The target is the GpW protein from Hyphomicrobiales.

Target sequence: MSVDWTNPCARAAALRTAYFELLSGAGEVSIRHRSGETDREVSFAASDLGRLRQEMQSAEDACLVVSGRAPIRRRGSISAGRM

Starting antibody Fv, with the heavy and light chains each numbered sequentially: VH: QVQLVQSGAEVKKPGSSVKVSCKASGGSFDDYLIGWVRQAPGQGLEWVGSVAPLLNMPNYARKFQGRVTITADKSSNIAYMELTSLRFEDTAVYYCARKWEGGGLGSSGPSGIAFDVWGQGTTVTVSS VL: QSALTQPPSASGSPGQSVTISCTGTYNDVERLYAVSWYQQHAGKVPKLMIFEDSKRPSGVPDRFSGSKSGNTASLTVSGLQAEDEADYYCSSRGSSDDLLVFGGGTKLTVL

Computed backbone of the complex, before any changes:
């Protein structure tokens, strides 16, 4: 199933599932996604867990914004603004 | 250097519920999977389920589906396992454990789940 | 796979080698997922000895070794010592609903 990558809430949900699967010991997870008519696949290996968490949290923040909520502020971030 | 400290022993009647806590000290749960494993007297280890505390997202062994609820409170670094409709065969020591996250995570194929830090165990006795 | 089968007991004399097997009973892909091994002394909490089939955590002596071929994993304890007397459990991923399953355990006796 292809995830609508232009929808930050759909993207956040897919990244959340991938994060859980990696954390649970799957050696690699893949997400098939689309932006308009372009269909792609992104993969995460276990070594990517930290990067996946950051992408998930960024998508969660973007989902909050489109839903009319404030993004979550995370301590220690120097470049994470509201977007 | 994370330590997992569990709540004390419980004696329960059949049909009641128990909720066991597991607190991390010396570190945070955020990037770990917290698993629950039980061991009946004289028996082997049995998987109950897990939670990813950052997501508060659980997974339950099929045997316990519908009777177990596993949650985590990120602000306090406490995970919980609640088991309902207790039966005599639920008498066991219940362990919480943290998934190992050493630098060698799964560079070739599925890495699986391994638990390197264990709580001291919580004895739950179900008796009438 | 739905179950992991271990022999209920194993034994050896000091200095010998003992191998404990762990066999999956069902797997649609015909291969056992990544296997971990735990040691448990009587009255103690389990200790991780092997992860990812053959890797040792820091502090586990190299006389403990793990391997996996097809649907069977093995834990070998060489140079057997009295303190190795314990219960040993394998674990691996279960069915799609079970992230983990344990073998039934093997009581290792040092003669």
């Amino acid at each position: 199933m292809s995830v609508d990558w232009t929808n930050p809430c759909a993207r956040a949900a897919a990244l959340r599932t991938a994060y859980f699967e990696l954390l649970s010991g799957a050696g690699e997870v893949s997400i098939r996604h689309r932006s308009g008519e372009t269909d792609r696949e992104v993969s995460f290996a276990a070594s990517d867990l930290g990067r996946l968490r950051q992408e998930m949290q960024s998508a969660e923040d973007a989902c909050l914004v489109v839903s009319g909520r404030a993004p979550i502020r995370r301590r220690g971030s120097i470049s994470a603004g509201r977007m | 250097q994370v330590q997992l400290v569990q709540s004390g022993a419980e004696v329960k009647k059949p049909g009641s519920s128990v909720k066991v806590s597991c607190k991390a000290s010396g570190g945070s749960f955020d990037d770990y999977l917290i698993g629950w494993v039980r061991q009946a007297p004289g028996q082997g280890l049995e998987w109950v389920g897990s939670v990813a505390p950052l997501l508060n997202m659980p997974n339950y062994a099929r045997k316990f589906q519908g009777r177990v609820t596993i949650t985590a409170d990120k602000s306090s670094n406490i995970a919980y396992m609640e088991l309902t409709s207790l039966r005599f065969e639920d008498t066991a020591v219940y362990y919480c454990a943290r998934k190992w996250e050493g630098g060698g995570l799964g560079s070739s194929g599925p890495s699986g789940i391994a638990f390197d830090v264990w709580g001291q165990g919580t004895t739950v006795t179900v008796s009438s | 796979q739905s179950a992991l089968t271990q022999p209920p007991s194993a034994s050896g004399s000091p200095g010998q080698s003992v191998t404990i097997s762990c066999t999956g009973t069902y797997n649609d892909v015909e291969r056992l997922y990544a296997v971990s091994w735990y040691q448990q002394h009587a009255g103690k909490v389990p200790k991780l000895m092997i992860f990812e089939d053959s890797k040792r955590p820091s502090g586990v002596p190299d006389r403990f070794s793990g391997s996996k071929s097809g649907n069977t994993a093995s834990l070998t304890v060489s140079g057997l010592q009295a303190e190795d007397e314990a219960d040993y459990y394998c674990s691996s991923r279960g069915s799609s609903d079970d992230l983990l399953v344990f073998g039934g355990g093997t009581k290792l006796t040092v003669l």

The structures and binding effects below are computed, so they are presumably reasonable guesses, but none has been measured.

## Heavy G104→Q

This swap gives a glycine in CDR-H3 a polar side chain. The starting design, which serves as the first incumbent, has no reliable pose on the target, so heavy G104 has no known partners. Predicted binding is on a par with the incumbent's, and the swap is not kept. The variant's placement is just as uncertain.

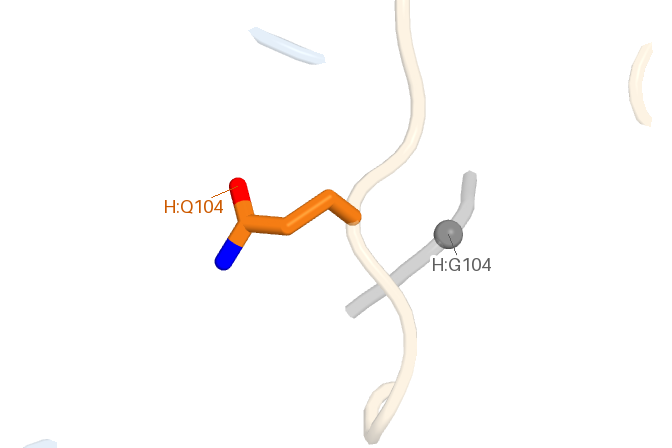
Heavy G104→Q, with no target residue near enough to draw; close-ups show old side chains in gray, new ones in orange and target residues in blue. The close-ups each come from a single predicted structure, whose polar contacts are dashed; the text goes by what most predictions agree on, which may be fewer bonds.

## Heavy K99→L

Heavy K99, at the base of CDR-H3 and with no assignable contacts, trades its charge for a branched hydrocarbon. The variant's predicted affinity decreases, and the lysine stays. This single swap suggests that lysine suits the position better than leucine, though without a dependable pose the reason is unclear.

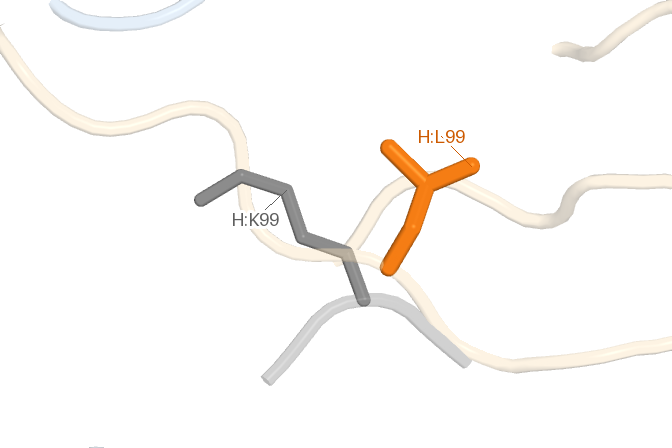
Heavy K99→L, with no target residue within drawing range.

## Heavy L55→D + M57→Y + S111→T

Two hydrophobic CDR-H2 residues become an acid and an aromatic, and a CDR-H3 serine gains a methyl group. None has established partners. With these swaps, the binder is predicted to bind more loosely, so they are dropped. The pose remains unresolved, and the loss cannot be traced to any one swap.

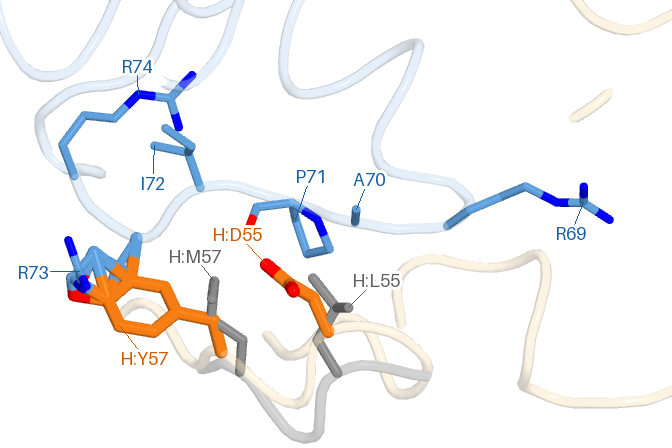
Heavy L55→D + M57→Y, shown with target residues R69 through R74.

## Heavy S111→W

The same CDR-H3 serine, still without known contacts, becomes a bulky tryptophan. Binding is expected to persist about unchanged, and the incumbent stands. The variant has no credible placement either, so this says little about how much room the position would have in a complex.

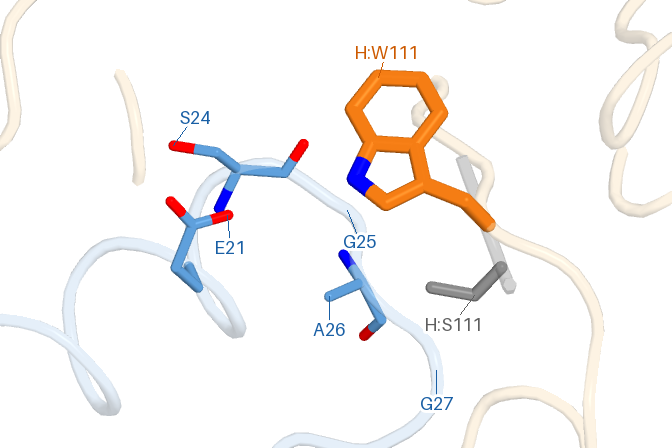
Heavy S111→W, shown with target E21, S24, G25, A26 and G27.

## Heavy L55→Q + heavy G106→I + light L99→W

This variant makes a CDR-H2 leucine polar and adds bulk to CDR-H3 and CDR-L3, all at positions with unknown partners. The predicted result is a loss of binding relative to the incumbent, and nothing is carried forward. No trustworthy pose is available to explain it.

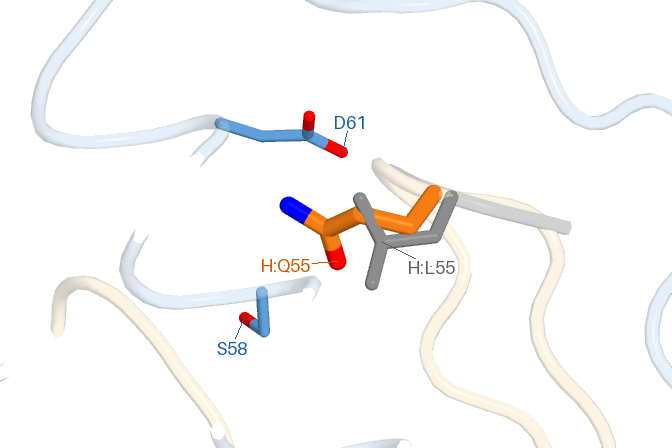
Heavy L55→Q, shown with target S58 and D61.

## Heavy W100→V + E101→N + S111→T

Within CDR-H3, a large aromatic shrinks, an acid becomes a neutral amide and serine becomes threonine. The old residues have no assignable contacts. Predicted affinity increases, and this variant becomes the incumbent.

A pose now emerges. Heavy T111 pairs backbone to backbone with target G25, in a loop just past a helix, and its hydroxyl also hydrogen-bonds to that backbone. A glycine offers no side chain to pack against, so this is a natural way to hold it. Heavy N101 only grazes target L49, and heavy V100 makes no lasting contact.

The threonine cannot take sole credit, since it also appeared in an earlier variant that lost ground. The other swaps may help by reshaping CDR-H3.

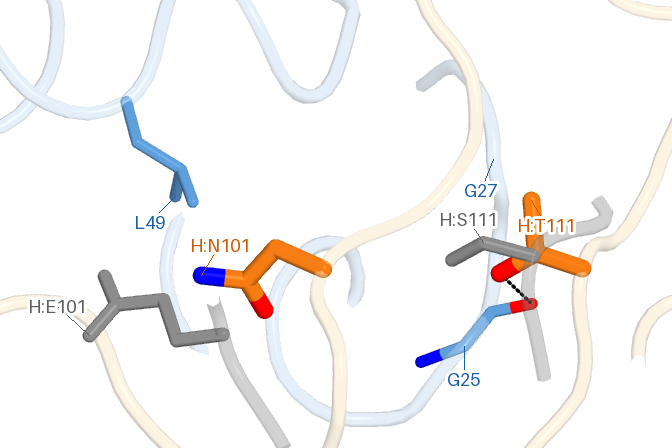
Heavy S111→T + E101→N, shown with target G25, G27 and L49.

## Heavy L55→D + G104→R + T111→S

In the incumbent, heavy L55 lies against target R16, Y19, F20 and M56, and its backbone hydrogen-bonds to R16. Heavy G104 brushes target A45, A46 and S47, while heavy T111 holds target G25. With these swaps, the binder is predicted to bind far more loosely, and the incumbent stays.

The variant cannot be placed reliably. A charged aspartate in a largely hydrophobic patch is a plausible cause, although the large arginine or the loss of threonine's methyl group could also contribute.

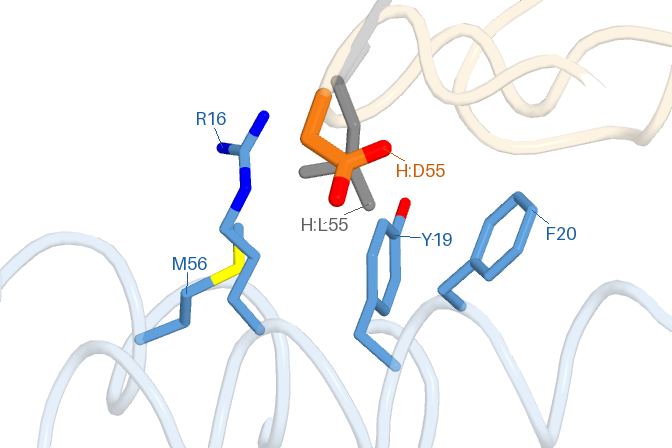
Heavy L55→D, shown with target R16, Y19, F20 and M56.

## Light R31→K

Light R31 in CDR-L1 has no persistent contact with the target, and the swap preserves its positive charge. Modelled binding should stay about the same, and the arginine is retained.

The lysine also stays clear of the target. Elsewhere, the backbones of heavy K74 and S75 lose hydrogen bonds to target R75, which suggests that those bonds matter little.

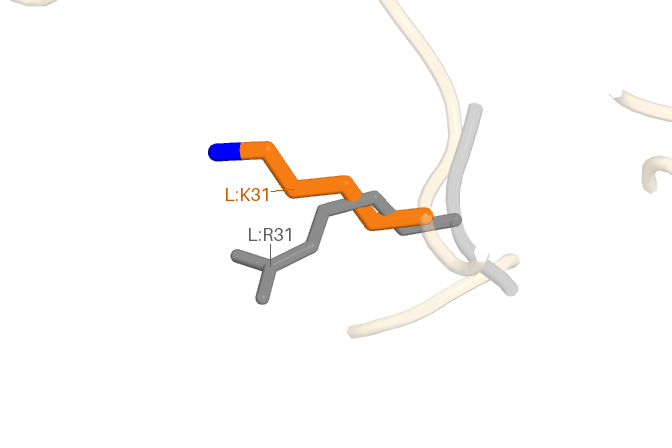
Light R31→K, with no target residue close enough to show.

## Heavy L33→F + G104→A + T111→Y

Every side chain here grows. Heavy L33 in CDR-H1 lightly touches target L23 and S24, heavy G104 skims target A45 through S47, and heavy T111 bonds to target G25. The computed result is a large loss of binding against the incumbent, so the swaps are discarded.

No dependable pose remains. Tyrosine carries its hydroxyl much farther out than threonine and probably cannot make the same short-range bond, while phenylalanine may crowd the end of the target helix.

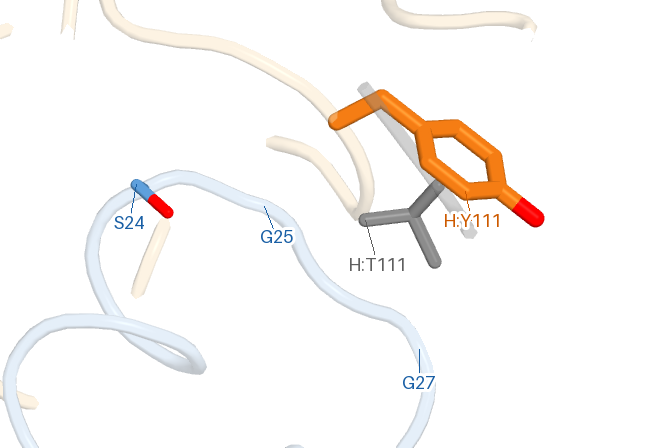
Heavy T111→Y, shown with target S24, G25 and G27.

## Heavy A52→M + G102→A + T111→L

Heavy A52 in CDR-H2 rests on target F20, heavy G102 just reaches target A46, and heavy T111 is bonded to target G25. Predicted affinity drops sharply, and the incumbent is unchanged.

The pose becomes uncertain. Leucine has no hydroxyl to offer target G25, and methionine may be too long for a spot where alanine already meets the ring of target F20. The swaps' separate effects are unknown.

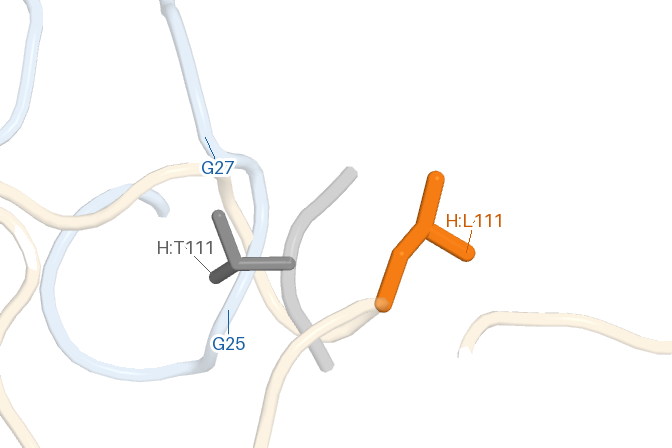
Heavy T111→L, shown with target G25 and G27.

## Heavy D31→Y + L33→R + K99→T

Heavy D31 in CDR-H1 forms a salt bridge with target R53, packs against target L49 and R53, and hydrogen-bonds to target Y19 through both backbone and side chain. Heavy L33 grazes target L23 and S24, and heavy K99 leans on target L23. The swapped binder is expected to bind much more loosely and is set aside.

It has no reliable pose. Tyrosine cannot form the salt bridge, arginine brings charge near target L23, and threonine lacks lysine's reach. Any of these could account for the loss.

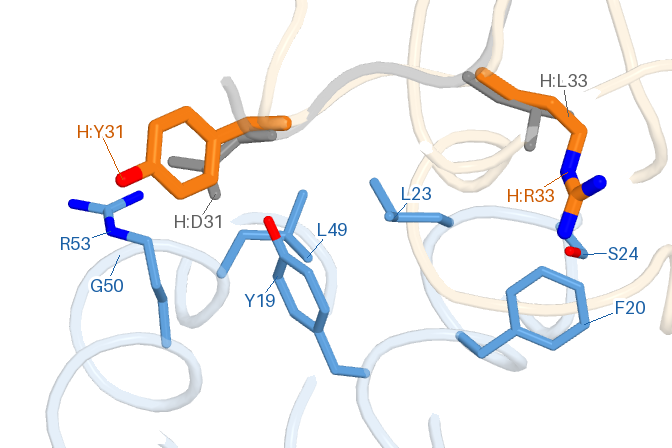
Heavy D31→Y + L33→R, shown with target residues including Y19, L23, S24, L49 and R53.

## Heavy L55→A + K99→T + T111→L

Heavy L55 covers target R16, Y19, F20 and M56, heavy K99 lies on target L23, and heavy T111 grips the backbone of target G25. When the swaps are applied, predicted binding weakens greatly, so none is kept.

The variant's position on the target is unresolved. Shortening two packing side chains while removing a hydrogen-bonding hydroxyl probably takes too much from the interface at once.

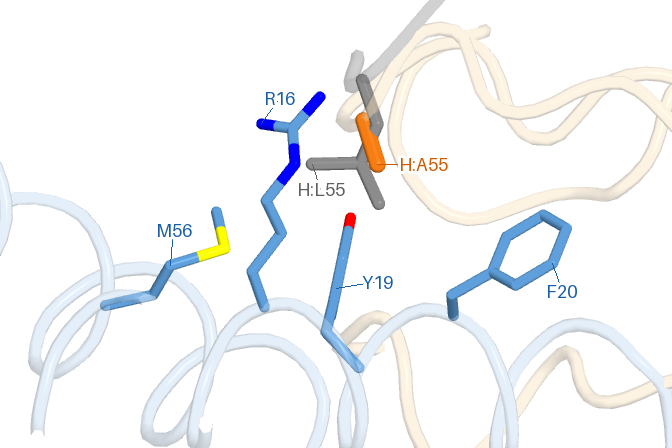
Heavy L55→A, shown with target R16, Y19, F20 and M56.

## Heavy D31→E + L54→V + N59→I

Heavy D31 pairs with target R53 and also contacts target Y19 and L49. In CDR-H2, heavy L54 sits against target Y19 and R53, and heavy N59 against target F20. The prediction is a steep loss of binding relative to the incumbent, which stays.

No convincing pose survives, although the first two swaps preserve chemical character. Length may matter here, with glutamate overshooting and valine falling short, or the branched isoleucine may fit poorly beside target F20.

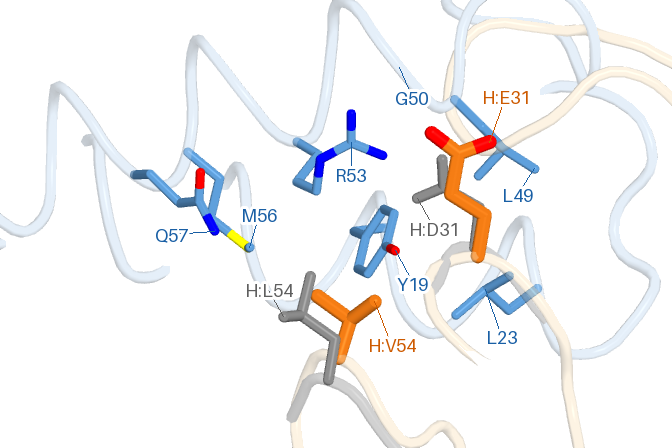
Heavy D31→E + L54→V, shown with target residues including Y19, L49, R53 and M56.

## Heavy L54→I + L55→M + G112→L

Heavy L54 and L55 together cover target R16, Y19, F20, R53 and M56. Heavy G112 in CDR-H3 makes a main-chain hydrogen bond with target G25. The variant's modelled affinity falls a long way, and it is not adopted.

It cannot be positioned with confidence. The CDR-H2 swaps stay hydrophobic but change shape, while a side chain at heavy 112 may obstruct the close approach of the two backbones.

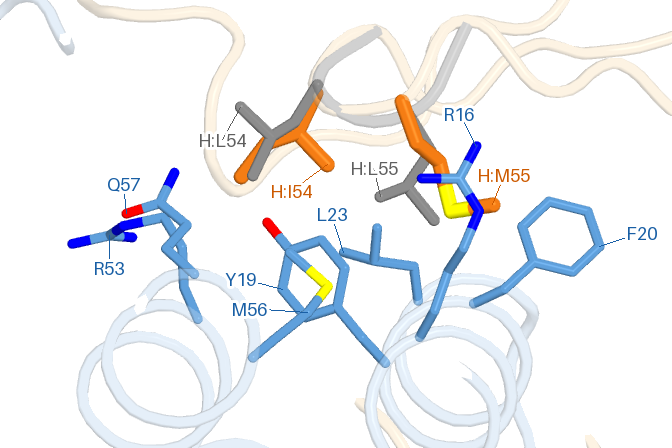
Heavy L55→M + L54→I, shown with target residues including R16, Y19, F20, R53 and M56.

## Heavy N59→G + T111→H + G112→F

Heavy N59 contacts target F20, and heavy T111 and G112 both hydrogen-bond to the main chain of target G25. With these swaps, the binder is predicted to hold the target far more loosely. The incumbent remains.

Again there is no reliable pose. Adjacent rings probably fit badly where the backbones meet, and glycine at heavy 59 leaves no side chain to touch target F20.

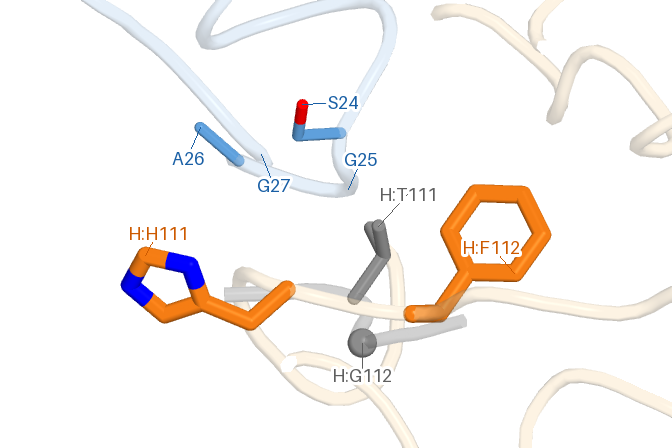
Heavy T111→H + G112→F, shown with target S24, G25, A26 and G27.

## Heavy G102→T

Heavy G102 in CDR-H3 makes only glancing contact with target A46. With threonine in its place, binding is expected to strengthen, and the variant becomes the incumbent.

The threonine itself still only brushes target A46. However, heavy G103 gains a backbone-to-backbone hydrogen bond with that residue, heavy L105 packs against target E28, and heavy L33 settles onto target L23. Heavy M57 loses its packing with target R16, and heavy K74 its bond to target R75. The benefit therefore looks indirect, perhaps because a branched residue steadies this glycine-rich loop.

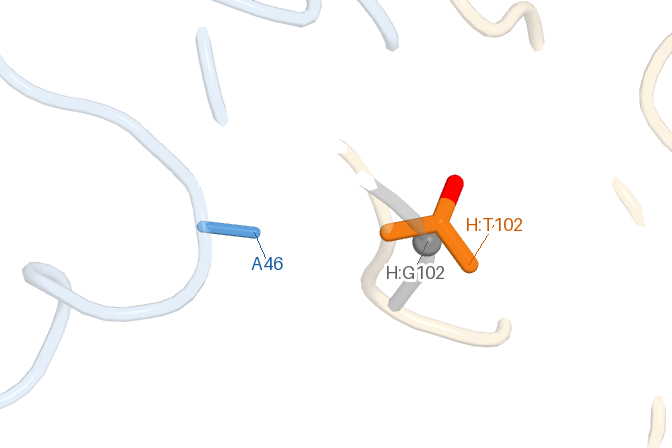
Heavy G102→T, shown with target A46.

## Heavy D30→E + P58→A + G106→S

Heavy D30 in CDR-H1 just touches target Y19, heavy P58 in CDR-H2 has no regular partner, and the backbone of heavy G106 hydrogen-bonds to target E28. The predicted result is a gain in binding over the incumbent, and all three swaps are carried forward.

Heavy E30 forms a salt bridge with target R53, presumably thanks to its longer reach. Heavy A58 grazes target F20, and heavy S106 keeps no stable contact. Heavy D31 gives up its side-chain bond to target Y19 and its packing with target L49, and heavy G103 loses its bond to target A46. The added salt bridge is a plausible source of the gain, though no variant tests it alone.

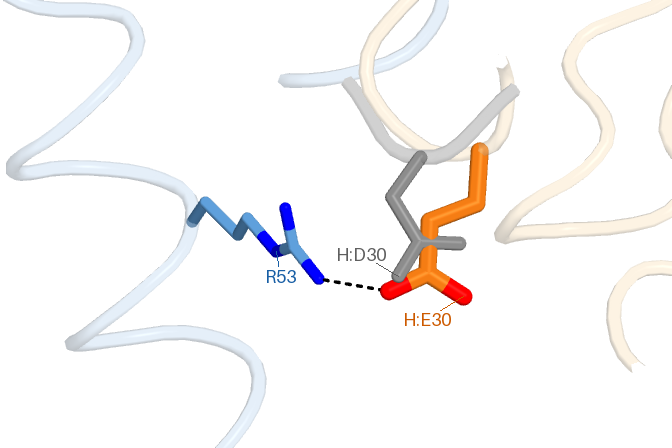
Heavy D30→E, shown with target R53.

## Heavy L33→E + L105→M + I113→K

Heavy L33 rests against target L23. In CDR-H3, heavy L105 now only skims target S47, and heavy I113 packs against target S24. Predicted affinity decreases steeply, and the incumbent is kept.

The variant has no dependable pose. Two nonpolar packing residues become charged, and the cost of shielding those charges from water is a likelier cause than the mild swap to methionine.

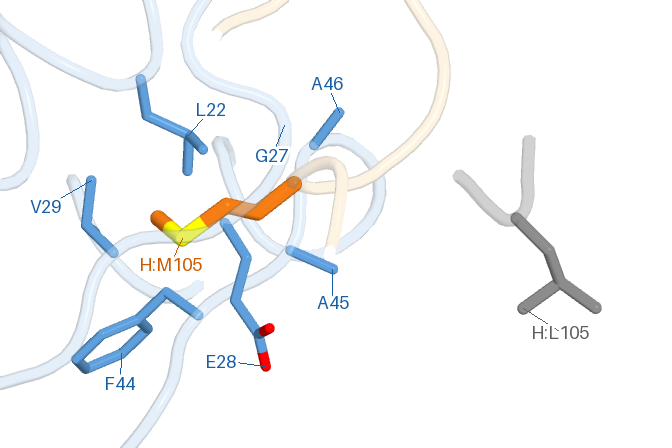
Heavy L105→M, shown with target residues including L22, E28, V29, F44 and A46.

## What the target wants

The best design carries heavy D30→E + P58→A + W100→V + E101→N + G102→T + G106→S + S111→T, with the light chain unchanged. It is predicted to bind far better than the start, and its modelled interface is moderately confident.

Final sequence: VH: QVQLVQSGAEVKKPGSSVKVSCKASGGSFEDYLIGWVRQAPGQGLEWVGSVAPLLNMANYARKFQGRVTITADKSSNIAYMELTSLRFEDTAVYYCARKVNTGGLSSSGPTGIAFDVWGQGTTVTVSS VL: QSALTQPPSASGSPGQSVTISCTGTYNDVERLYAVSWYQQHAGKVPKLMIFEDSKRPSGVPDRFSGSKSGNTASLTVSGLQAEDEADYYCSSRGSSDDLLVFGGGTKLTVL

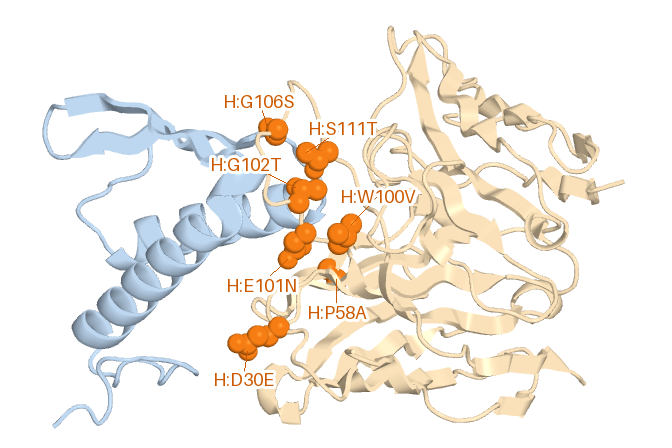
The whole final complex, with the target in pale blue, the binder in pale orange and side chains that differ from the start as orange spheres.

The predictions favor an interface carried by the heavy chain. Along the target helices, they favor nonpolar packing, with leucines at heavy 54 and 55 covering target R16, Y19, F20, R53 and M56. A small alanine at heavy 52 joins heavy M57 and N59 around target F20. Beside this patch, target R53 suits acidic partners, here heavy E30 and D31.

At the helix end, heavy L33 and the long side chain of heavy K99 pack against target L23, with the lysine also bonding to its backbone, while heavy I113 rests on target S24. Target G25 calls for close backbone pairing, supplied by a small hydroxyl-bearing threonine at heavy 111 and a glycine at heavy 112. Threonine is also favored over glycine at heavy 102, apparently for its effect on the loop.

The predictions argue against bulk at heavy 111 and 112 in this pose, charge at heavy 33, 55 or 113, shortening heavy K99 and removing the acid at heavy 31. Even conservative swaps at heavy 31, 54 and 55 deserve caution. Most of these warnings come from combined swaps, so they are firmer for each region than for any single position.